# Minibinder variants against an XRN2-binding domain

The target is an XRN2-binding (XTBD) domain-containing protein from Platyhelminthes.

Target sequence: MTDRTARVDGMRRPHENPTEWRLRKAFLAKNLDVLGPERLECLSNCFVNHELYGAGYPSKVMSEVRKYGEGIIDSIYNGKSSFAPIHIK

Starting minibinder sequence: PSELDQKIITLLAELLILVSKALIAELRKKVKKREGITKEGIKEDEKDLSFMERVIKRVKNPEIKKEISKNYNKFAEVLKKLKEIEKEQ

Computed backbone of the complex, before any changes:
Amino acid sequence: MTDRTARVDGMRRPHENPTEWRLRKAFLAKNLDVLGPERLECLSNCFVNHELYGAGYPSKVMSEVRKYGEGIIDSIYNGKSSFAPIHIK
Amino acid sequence: PSELDQKIITLLAELLILVSKALIAELRKKVKKREGITKEGIKEDEKDLSFMERVIKRVKNPEIKKEISKNYNKFAEVLKKLKEIEKEQ
């Protein structure tokens, strides 16, 4: 078992069904080197929900992507101000 | 922002391309049927469109920027039609 495999398997959500896990695992494996754990969790949820429910509930899926995506953009582009006060605290 | 930050923004843009395609299709159906159009829904759609603009401004990859901009324009067009219908009702 590789270190990457162990990291991905460690992110499996409790009680998620096999279909959800298969989709999440694929997203996690693809993006493990790009995203930190918190962002991996949030965006993998968005991806799984898109794959399962995006055709029937696209407004809800978009709302989730916007929620996490705005936080990511704010962290990257406003993070010097936000991170500096947070680290000092 | 770092090269890693650009990879993160590109990933977010790719997810938005997928999700916005599904949402545009749903909104076009609402326009055609003239059903399910509300002020509250339009407000959420405006937030989604504004969020897409924020991502577009930060994407450097020209192919991804072109693709998400195409969906942004389609979204803006259908949103304009939704607003016109809502005012008539």
């Amino acid at each position: 078992m590789t270190d990457r495999t162990a990291r991905v398997d460690g992110m499996r959500r409790p009680h998620e069904n096999p279909t959800e896990w298969r989709l999440r695992k694929a997203f996690l494996a693809k993006n493990l080197d790009v995203l930190g754990p918190e962002r991996l969790e949030c965006l993998s949820n968005c991806f799984v929900n898109h794959e399962l429910y995006g055709a029937g509930y696209p407004s809800k899926v978009m709302s989730e992507v916007r929620k996490y995506g705005e936080g990511i953009i704010d962290s990257i582009y406003n993070g010097k101000s936000s991170f500096a006060p947070i680290h000092i605290k | 922002p770092s090269e890693l930050d650009q990879k993160i923004i590109t990933l977010l843009a790719e997810l938005l391309i997928l999700v916005s395609k599904a949402l545009i299709a749903e909104l076009r159906k609402k326009v055609k049927k003239r059903e399910g159009i509300t002020k509250e829904g339009i407000k959420e759609d405006e937030k989604d469109l504004s969020f897409m603009e924020r991502v577009i401004k930060r994407v450097k990859n020209p192919e991804i920027k072109k693709e998400i901009s195409k969906n942004y324009n389609k979204f803006a067009e259908v949103l304009k039609k939704l607003k016109e219908i809502e005012k008539e009702q």

All structures and binding effects described here are computed predictions rather than measurements.

## 1. Leu11→Met + Phe51→Asp

Predicted affinity for Leu11→Met + Phe51→Asp falls far below the baseline, the best design so far. Binder Leu11, in helix 1, originally lies against target Phe27, Asn31 and Leu35, while Phe51, in helix 2, covers target Val65, Arg66, Gly69, Glu70 and Ile73. The mutant cannot be placed reliably. Replacing a ring with a carboxylate near Glu70 is plausibly costly, although the methionine may also contribute.

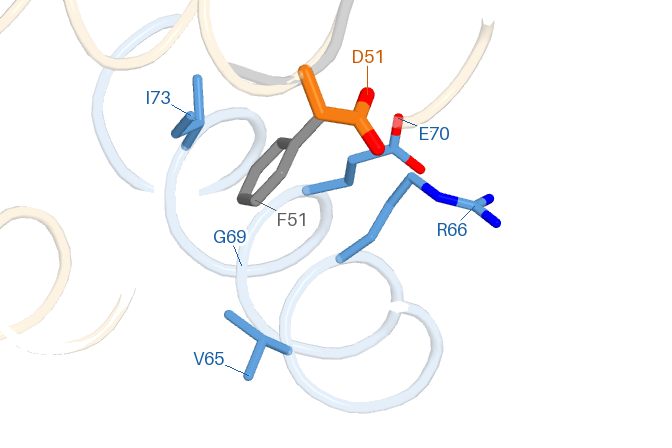
Phe51→Asp, laid onto the baseline pose, is shown near target Val65, Arg66, Glu70 and Ile73, with the old side chain gray, the new one orange and target residues blue. The close-ups each come from a single predicted structure, whose polar contacts are dashed; only those that persist from model to model count as bonds in the text.

## 2. Ile8→Gly + Leu15→Ser

Relative to the baseline, Ile8→Gly + Leu15→Ser makes the modelled interaction much weaker. In helix 1, binder Ile8 touches target Leu35 and Ile76, and Leu15 meets target Val65. No dependable binding geometry emerges for the mutant. Both changes remove hydrophobic surface, and glycine may also loosen the helix.

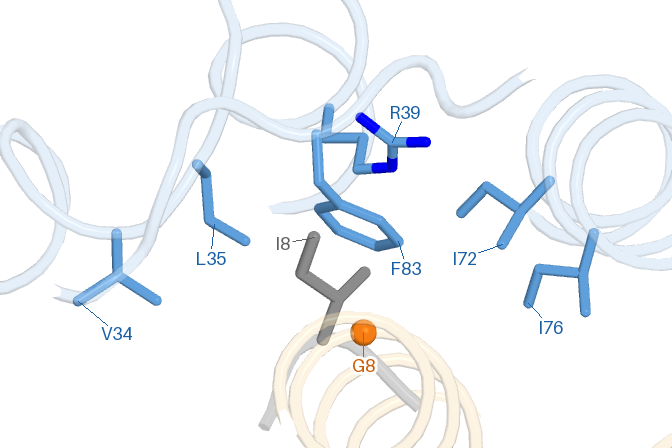
Ile8→Gly is shown with target Val34, Leu35, Ile72 and Ile76.

## 3. Leu11→Phe

For Leu11→Phe, the predicted result is a large loss of binding against the baseline. The ring keeps the leucine's contact with target Phe27 but exchanges Asn31 and Leu35 for Leu43 and Phe47. Binder Asp5 gains a salt bridge to target Arg39, and Leu4 and Ile8 also find new partners. These additions do not compensate, suggesting that the bulky ring disturbs the fit.

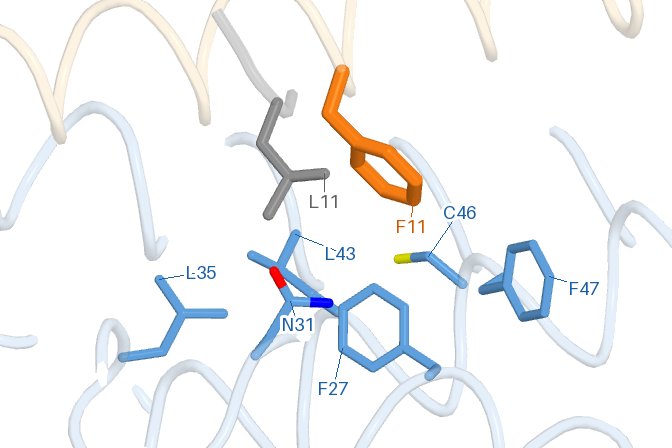
Leu11→Phe is shown with target Phe27, Asn31, Leu35, Leu43 and Phe47.

## 4. Glu26→Trp + Asp48→Ser

Glu26→Trp + Asp48→Ser is expected to give a far poorer binder than the baseline. Binder Glu26, in helix 1, touches target Pro58 and hydrogen-bonds to Ser59. Asp48, in helix 2, contacts target Met62 and forms a salt bridge with Arg66. The mutant's placement is uncertain. Losing the charge pair, crowding by tryptophan, or both could be responsible.

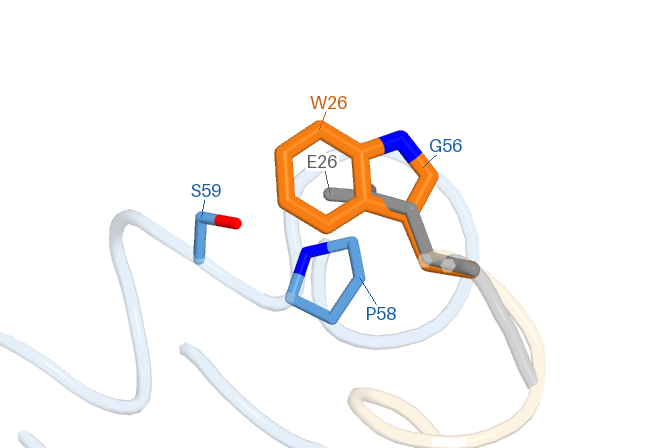
Glu26→Trp, laid onto the baseline pose, is shown with target Gly56, Pro58 and Ser59.

## 5. Ile8→Tyr + Leu12→Ala

With Ile8→Tyr + Leu12→Ala, computed affinity drops sharply from the baseline. Binder Ile8 normally meets target Leu35 and Ile76, and Leu12, a helical turn away, rests on target Gly69 and Ile73. No reliable complex is obtained. Tyrosine may be too large for its site, while alanine probably cannot fill the space over the target glycine.

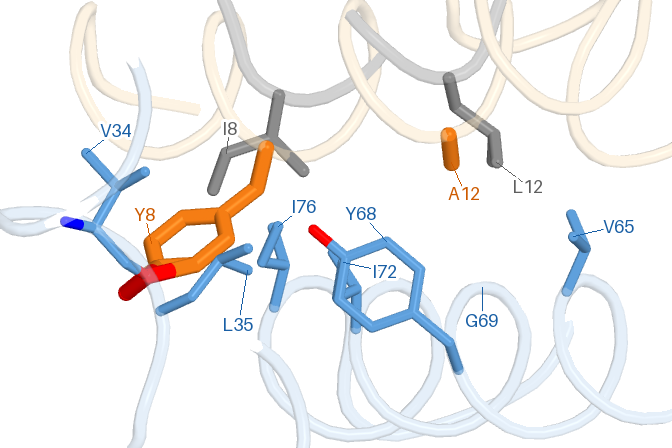
Ile8→Tyr + Leu12→Ala is shown with target Leu35, Gly69, Ile72 and Ile76.

## 6. Val19→Ala + Ala22→Ser

Val19→Ala + Ala22→Ser weakens the predicted interaction relative to the baseline. In helix 1, binder Val19 contacts target His50, Val61 and Met62, of which alanine keeps only Met62. Binder residue 22 merely grazes target His50, Gly54 and Pro58 before and after. Some contacts form elsewhere, but binder Leu15 and Phe51 lose target Val65, and Arg54 loses its salt bridge to target Glu70. Underfilling at position 19 is a plausible cause, although it is not tested alone.

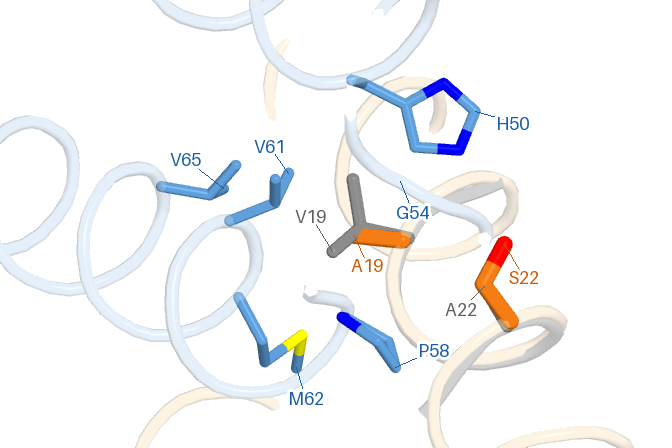
Val19→Ala + Ala22→Ser is shown with target His50, Gly54, Pro58, Val61 and Met62.

## 7. Pro1→Gln + Phe51→Gln

Modelled binding of Pro1→Gln + Phe51→Gln shows a heavy loss against the baseline. Binder Pro1, in the N-terminal loop, touches target Ile76 and Tyr77, and Phe51 spans the target helix from Val65 to Ile73. The mutant has no trustworthy docked arrangement. As in mutant 1, a polar residue replaces the ring, which implicates Phe51 without isolating it.

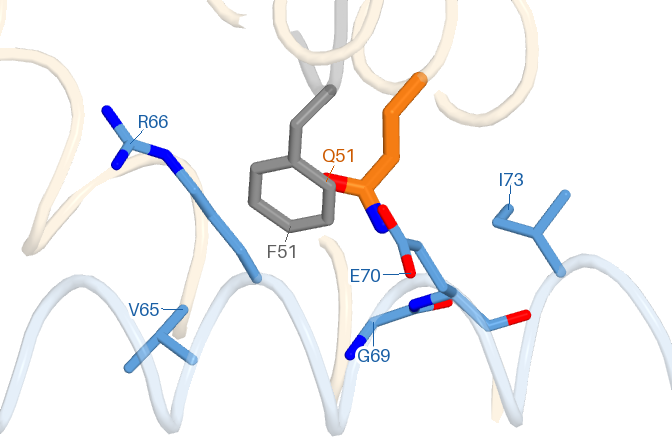
Phe51→Gln is shown with target Val65, Arg66, Gly69, Glu70 and Ile73.

## 8. Arg54→Ala

Arg54→Ala yields a binder predicted to be about equivalent to the baseline, which is retained. Binder Arg54, in helix 2, forms salt bridges with target Glu70 and Asp74 and leans on Ile73; alanine only brushes Ile73. These charge pairs apparently add little, perhaps because water competes for them.

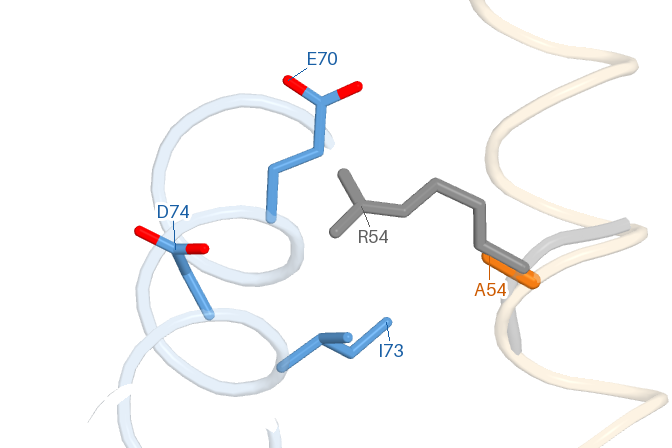
Arg54→Ala is shown with target Glu70, Ile73 and Asp74.

## 9. Ser20→Ala + Glu26→His

Predicted affinity improves with Ser20→Ala + Glu26→His, and this mutant becomes the baseline. Binder residue 20, in helix 1, has only marginal contact with target Met62 in either form. His26 stays against target Pro58 but lacks the glutamate's hydrogen bond to Ser59. Binder Leu15 gains target Phe47, while Leu11, Leu16 and Arg58 lose target Phe27, Val65 and Ile73, respectively. The contacts do not clearly explain the gain. Alanine's helix preference or histidine's fit against proline could contribute.

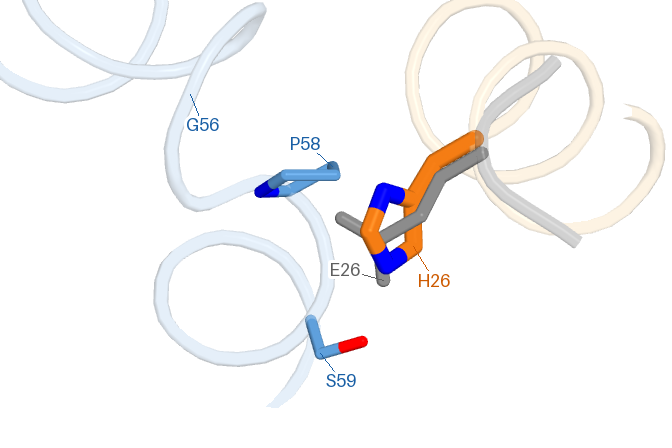
Glu26→His is shown with target Gly56, Pro58 and Ser59.

## 10. Leu11→Ile

Leu11→Ile makes the computed interaction stronger than the baseline's and is carried forward with the two preceding changes. Binder Leu11 now touches only target Asn31 and Leu35. Isoleucine keeps both, recovers Phe27 and adds Val34, while binder Leu15 gains target Leu43. Given the result with phenylalanine, this site seems to reward a compact, branched shape over added bulk.

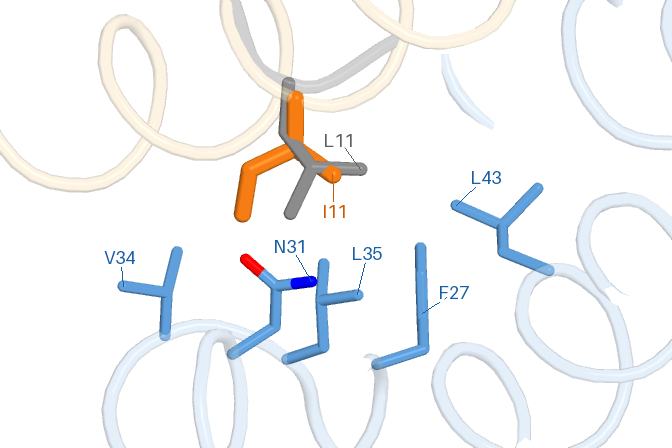
Leu11→Ile is shown with target Phe27, Asn31, Val34, Leu35 and Leu43.

## 11. Gln6→Met

For Gln6→Met, predicted binding is on a par with the baseline, so the change is not adopted. At this helix 1 position, glutamine and methionine both skim target Tyr77. Added hydrophobicity presumably has too little surface to act on.

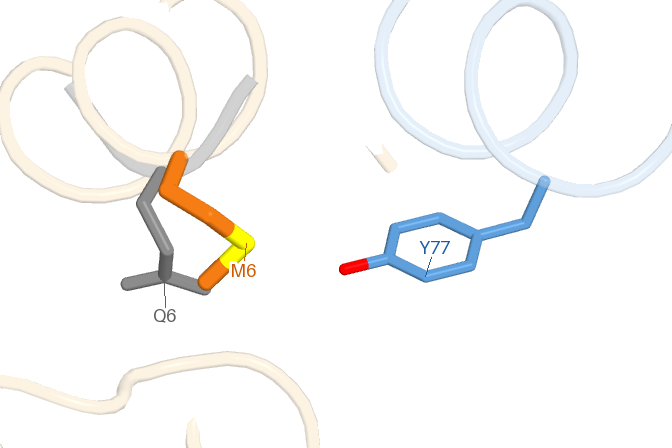
Gln6→Met is shown with target Tyr77.

## 12. Val19→Ile + Asp48→Phe

Val19→Ile + Asp48→Phe is modelled as a much poorer binder than the baseline. Binder Ile19 keeps target His50 and Met62 but trades Val61 for Val65. Phe48 still touches target Met62 but cannot pair with Arg66, and binder Lys47 now lies close to that like charge. Binder Leu15, Leu16 and Leu23 lose contacts, although Phe51 and Arg58 gain target Ile73. Both unbalanced charge and crowding around target Met62 are plausible causes.

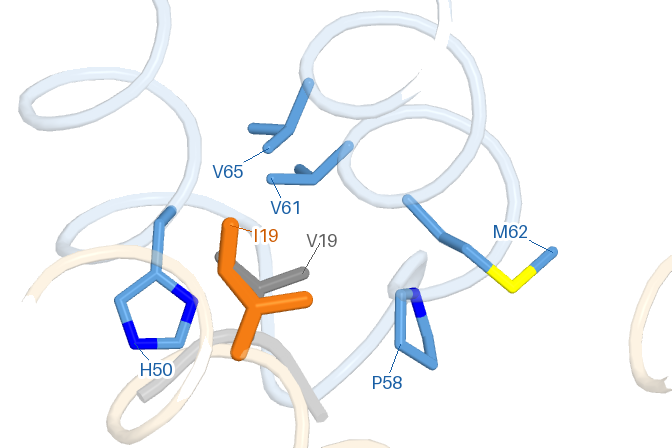
Val19→Ile is shown with target His50, Val61, Met62 and Val65.

## 13. Val19→Tyr + Arg58→Ile

Expected affinity for Val19→Tyr + Arg58→Ile is greatly diminished versus the baseline. Binder Val19 sits among target His50, Val61 and Met62, and Arg58, in helix 2, lies against target Tyr77. The mutant's binding mode is unresolved. Tyrosine probably overfills a valine-sized space, though losing the arginine may matter too.

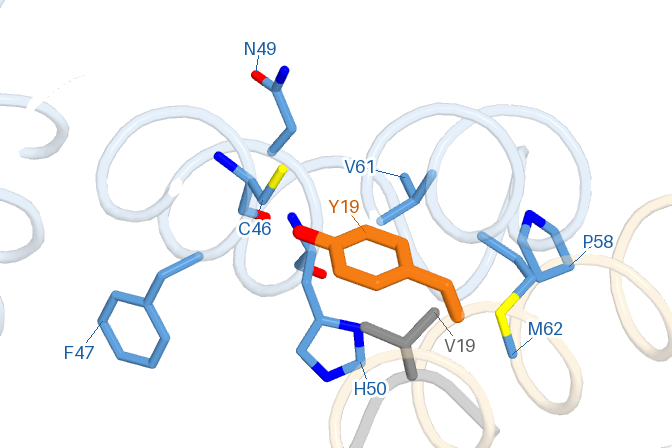
Val19→Tyr, laid onto the baseline pose, is shown with target Phe47, His50, Val61 and Met62.

## 14. Leu4→Tyr + Ile9→Val

Leu4→Tyr + Ile9→Val makes the predicted interaction neither stronger nor weaker, and the baseline stands. Early in helix 1, binder Tyr4 keeps the leucine's contact with target Val34 and adds a hydrogen bond to its backbone. Val9 retains target Tyr77 but, being shorter than isoleucine, loses Ile76. The effects may each be small or may cancel.

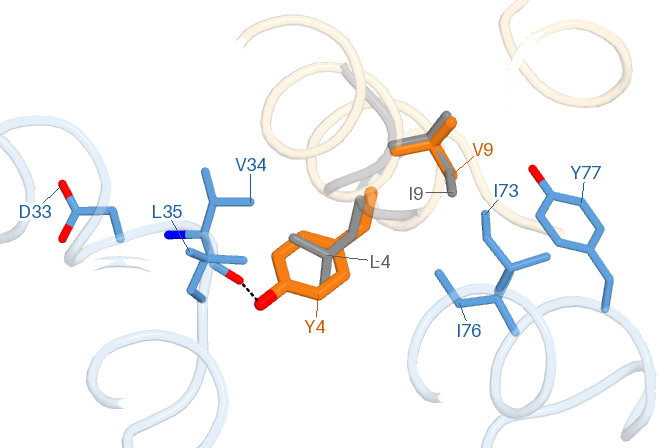
Leu4→Tyr + Ile9→Val is shown with target Val34, Leu35, Ile76 and Tyr77.

## 15. Leu23→Met

Computed binding for Leu23→Met is level with the baseline, which is kept. Both binder side chains reach from helix 1 to target Pro58, Ser59 and Met62. Similar size and hydrophobicity probably make them interchangeable here.

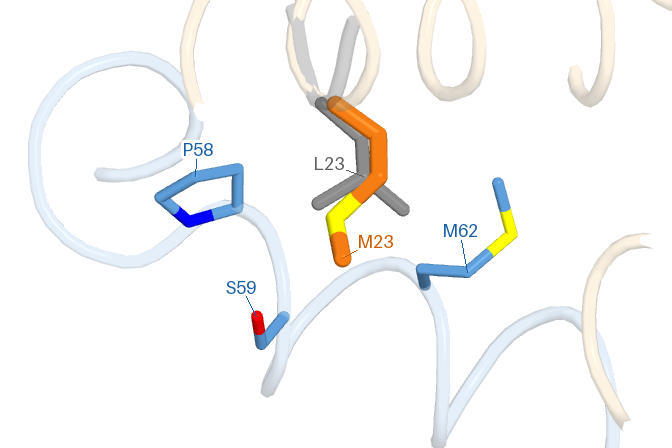
Leu23→Met is shown with target Pro58, Ser59 and Met62.

## 16. Arg54→Lys

Arg54→Lys is predicted to bind about as well as the baseline and is not adopted. Lysine preserves the arginine's salt bridge to target Glu70 but gives up Asp74 and Ile73. Together with the alanine result, this suggests that binder position 54 contributes little.

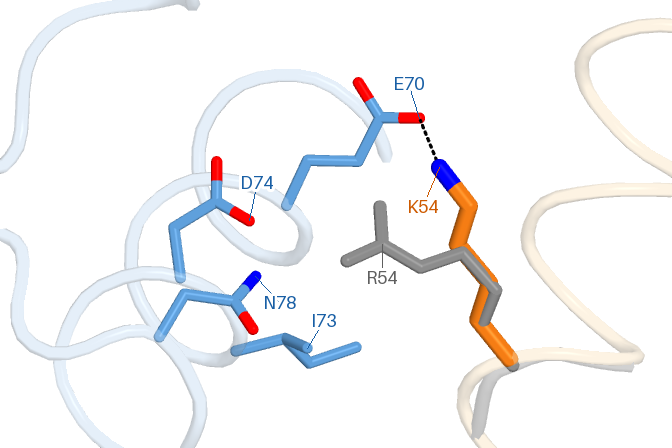
Arg54→Lys is shown with target Glu70, Ile73 and Asp74.

## The best design and what the predictions favor

Mutant 10, carrying Leu11→Ile + Ser20→Ala + Glu26→His, is the best design. Its interface is modelled with confidence, and its predicted binding is far better than that of the starting design.

Final sequence: PSELDQKIITILAELLILVAKALIAHLRKKVKKREGITKEGIKEDEKDLSFMERVIKRVKNPEIKKEISKNYNKFAEVLKKLKEIEKEQ

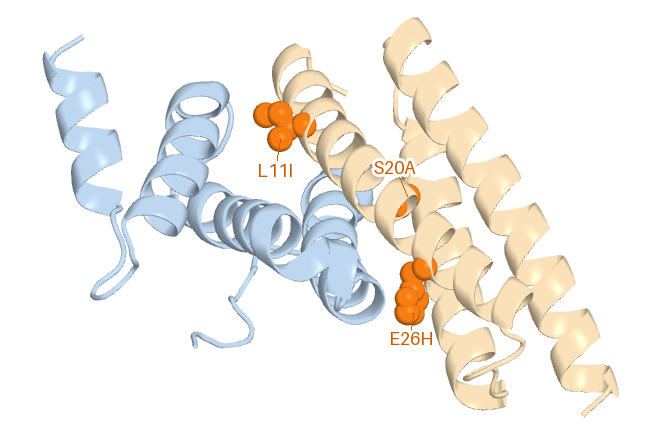
The whole final complex is shown with the target pale blue, the binder pale orange and side chains that differ from the start as orange spheres.

The predictions favor a closely fitted aliphatic face on binder helix 1. The clearest preference is for isoleucine at position 11, against target Phe27, Asn31, Val34 and Leu35. Paired changes also support keeping Ile8 against target Leu35 and Ile76, Leu12 over Gly69 and Ile73, Leu15 against Leu43, Phe47 and Val65, and Val19 among His50, Val61 and Met62. Near target Pro58, leucine or methionine serves at binder position 23, and His26 is favored in combination with Ala20.

On helix 2, the predictions favor an aromatic residue at position 51, over target Val65 to Glu70, and an acidic residue at 48, facing target Arg66, although neither position is changed alone. Binder positions 6 and 54 tolerate the substitutions tried, as do 4 and 9 together.

The changes to avoid are those accompanying predicted losses: aromatic bulk at binder positions 8, 11 or 19, small or polar replacements along the hydrophobic face, a polar residue at 51, and removal of the negative charge at 48.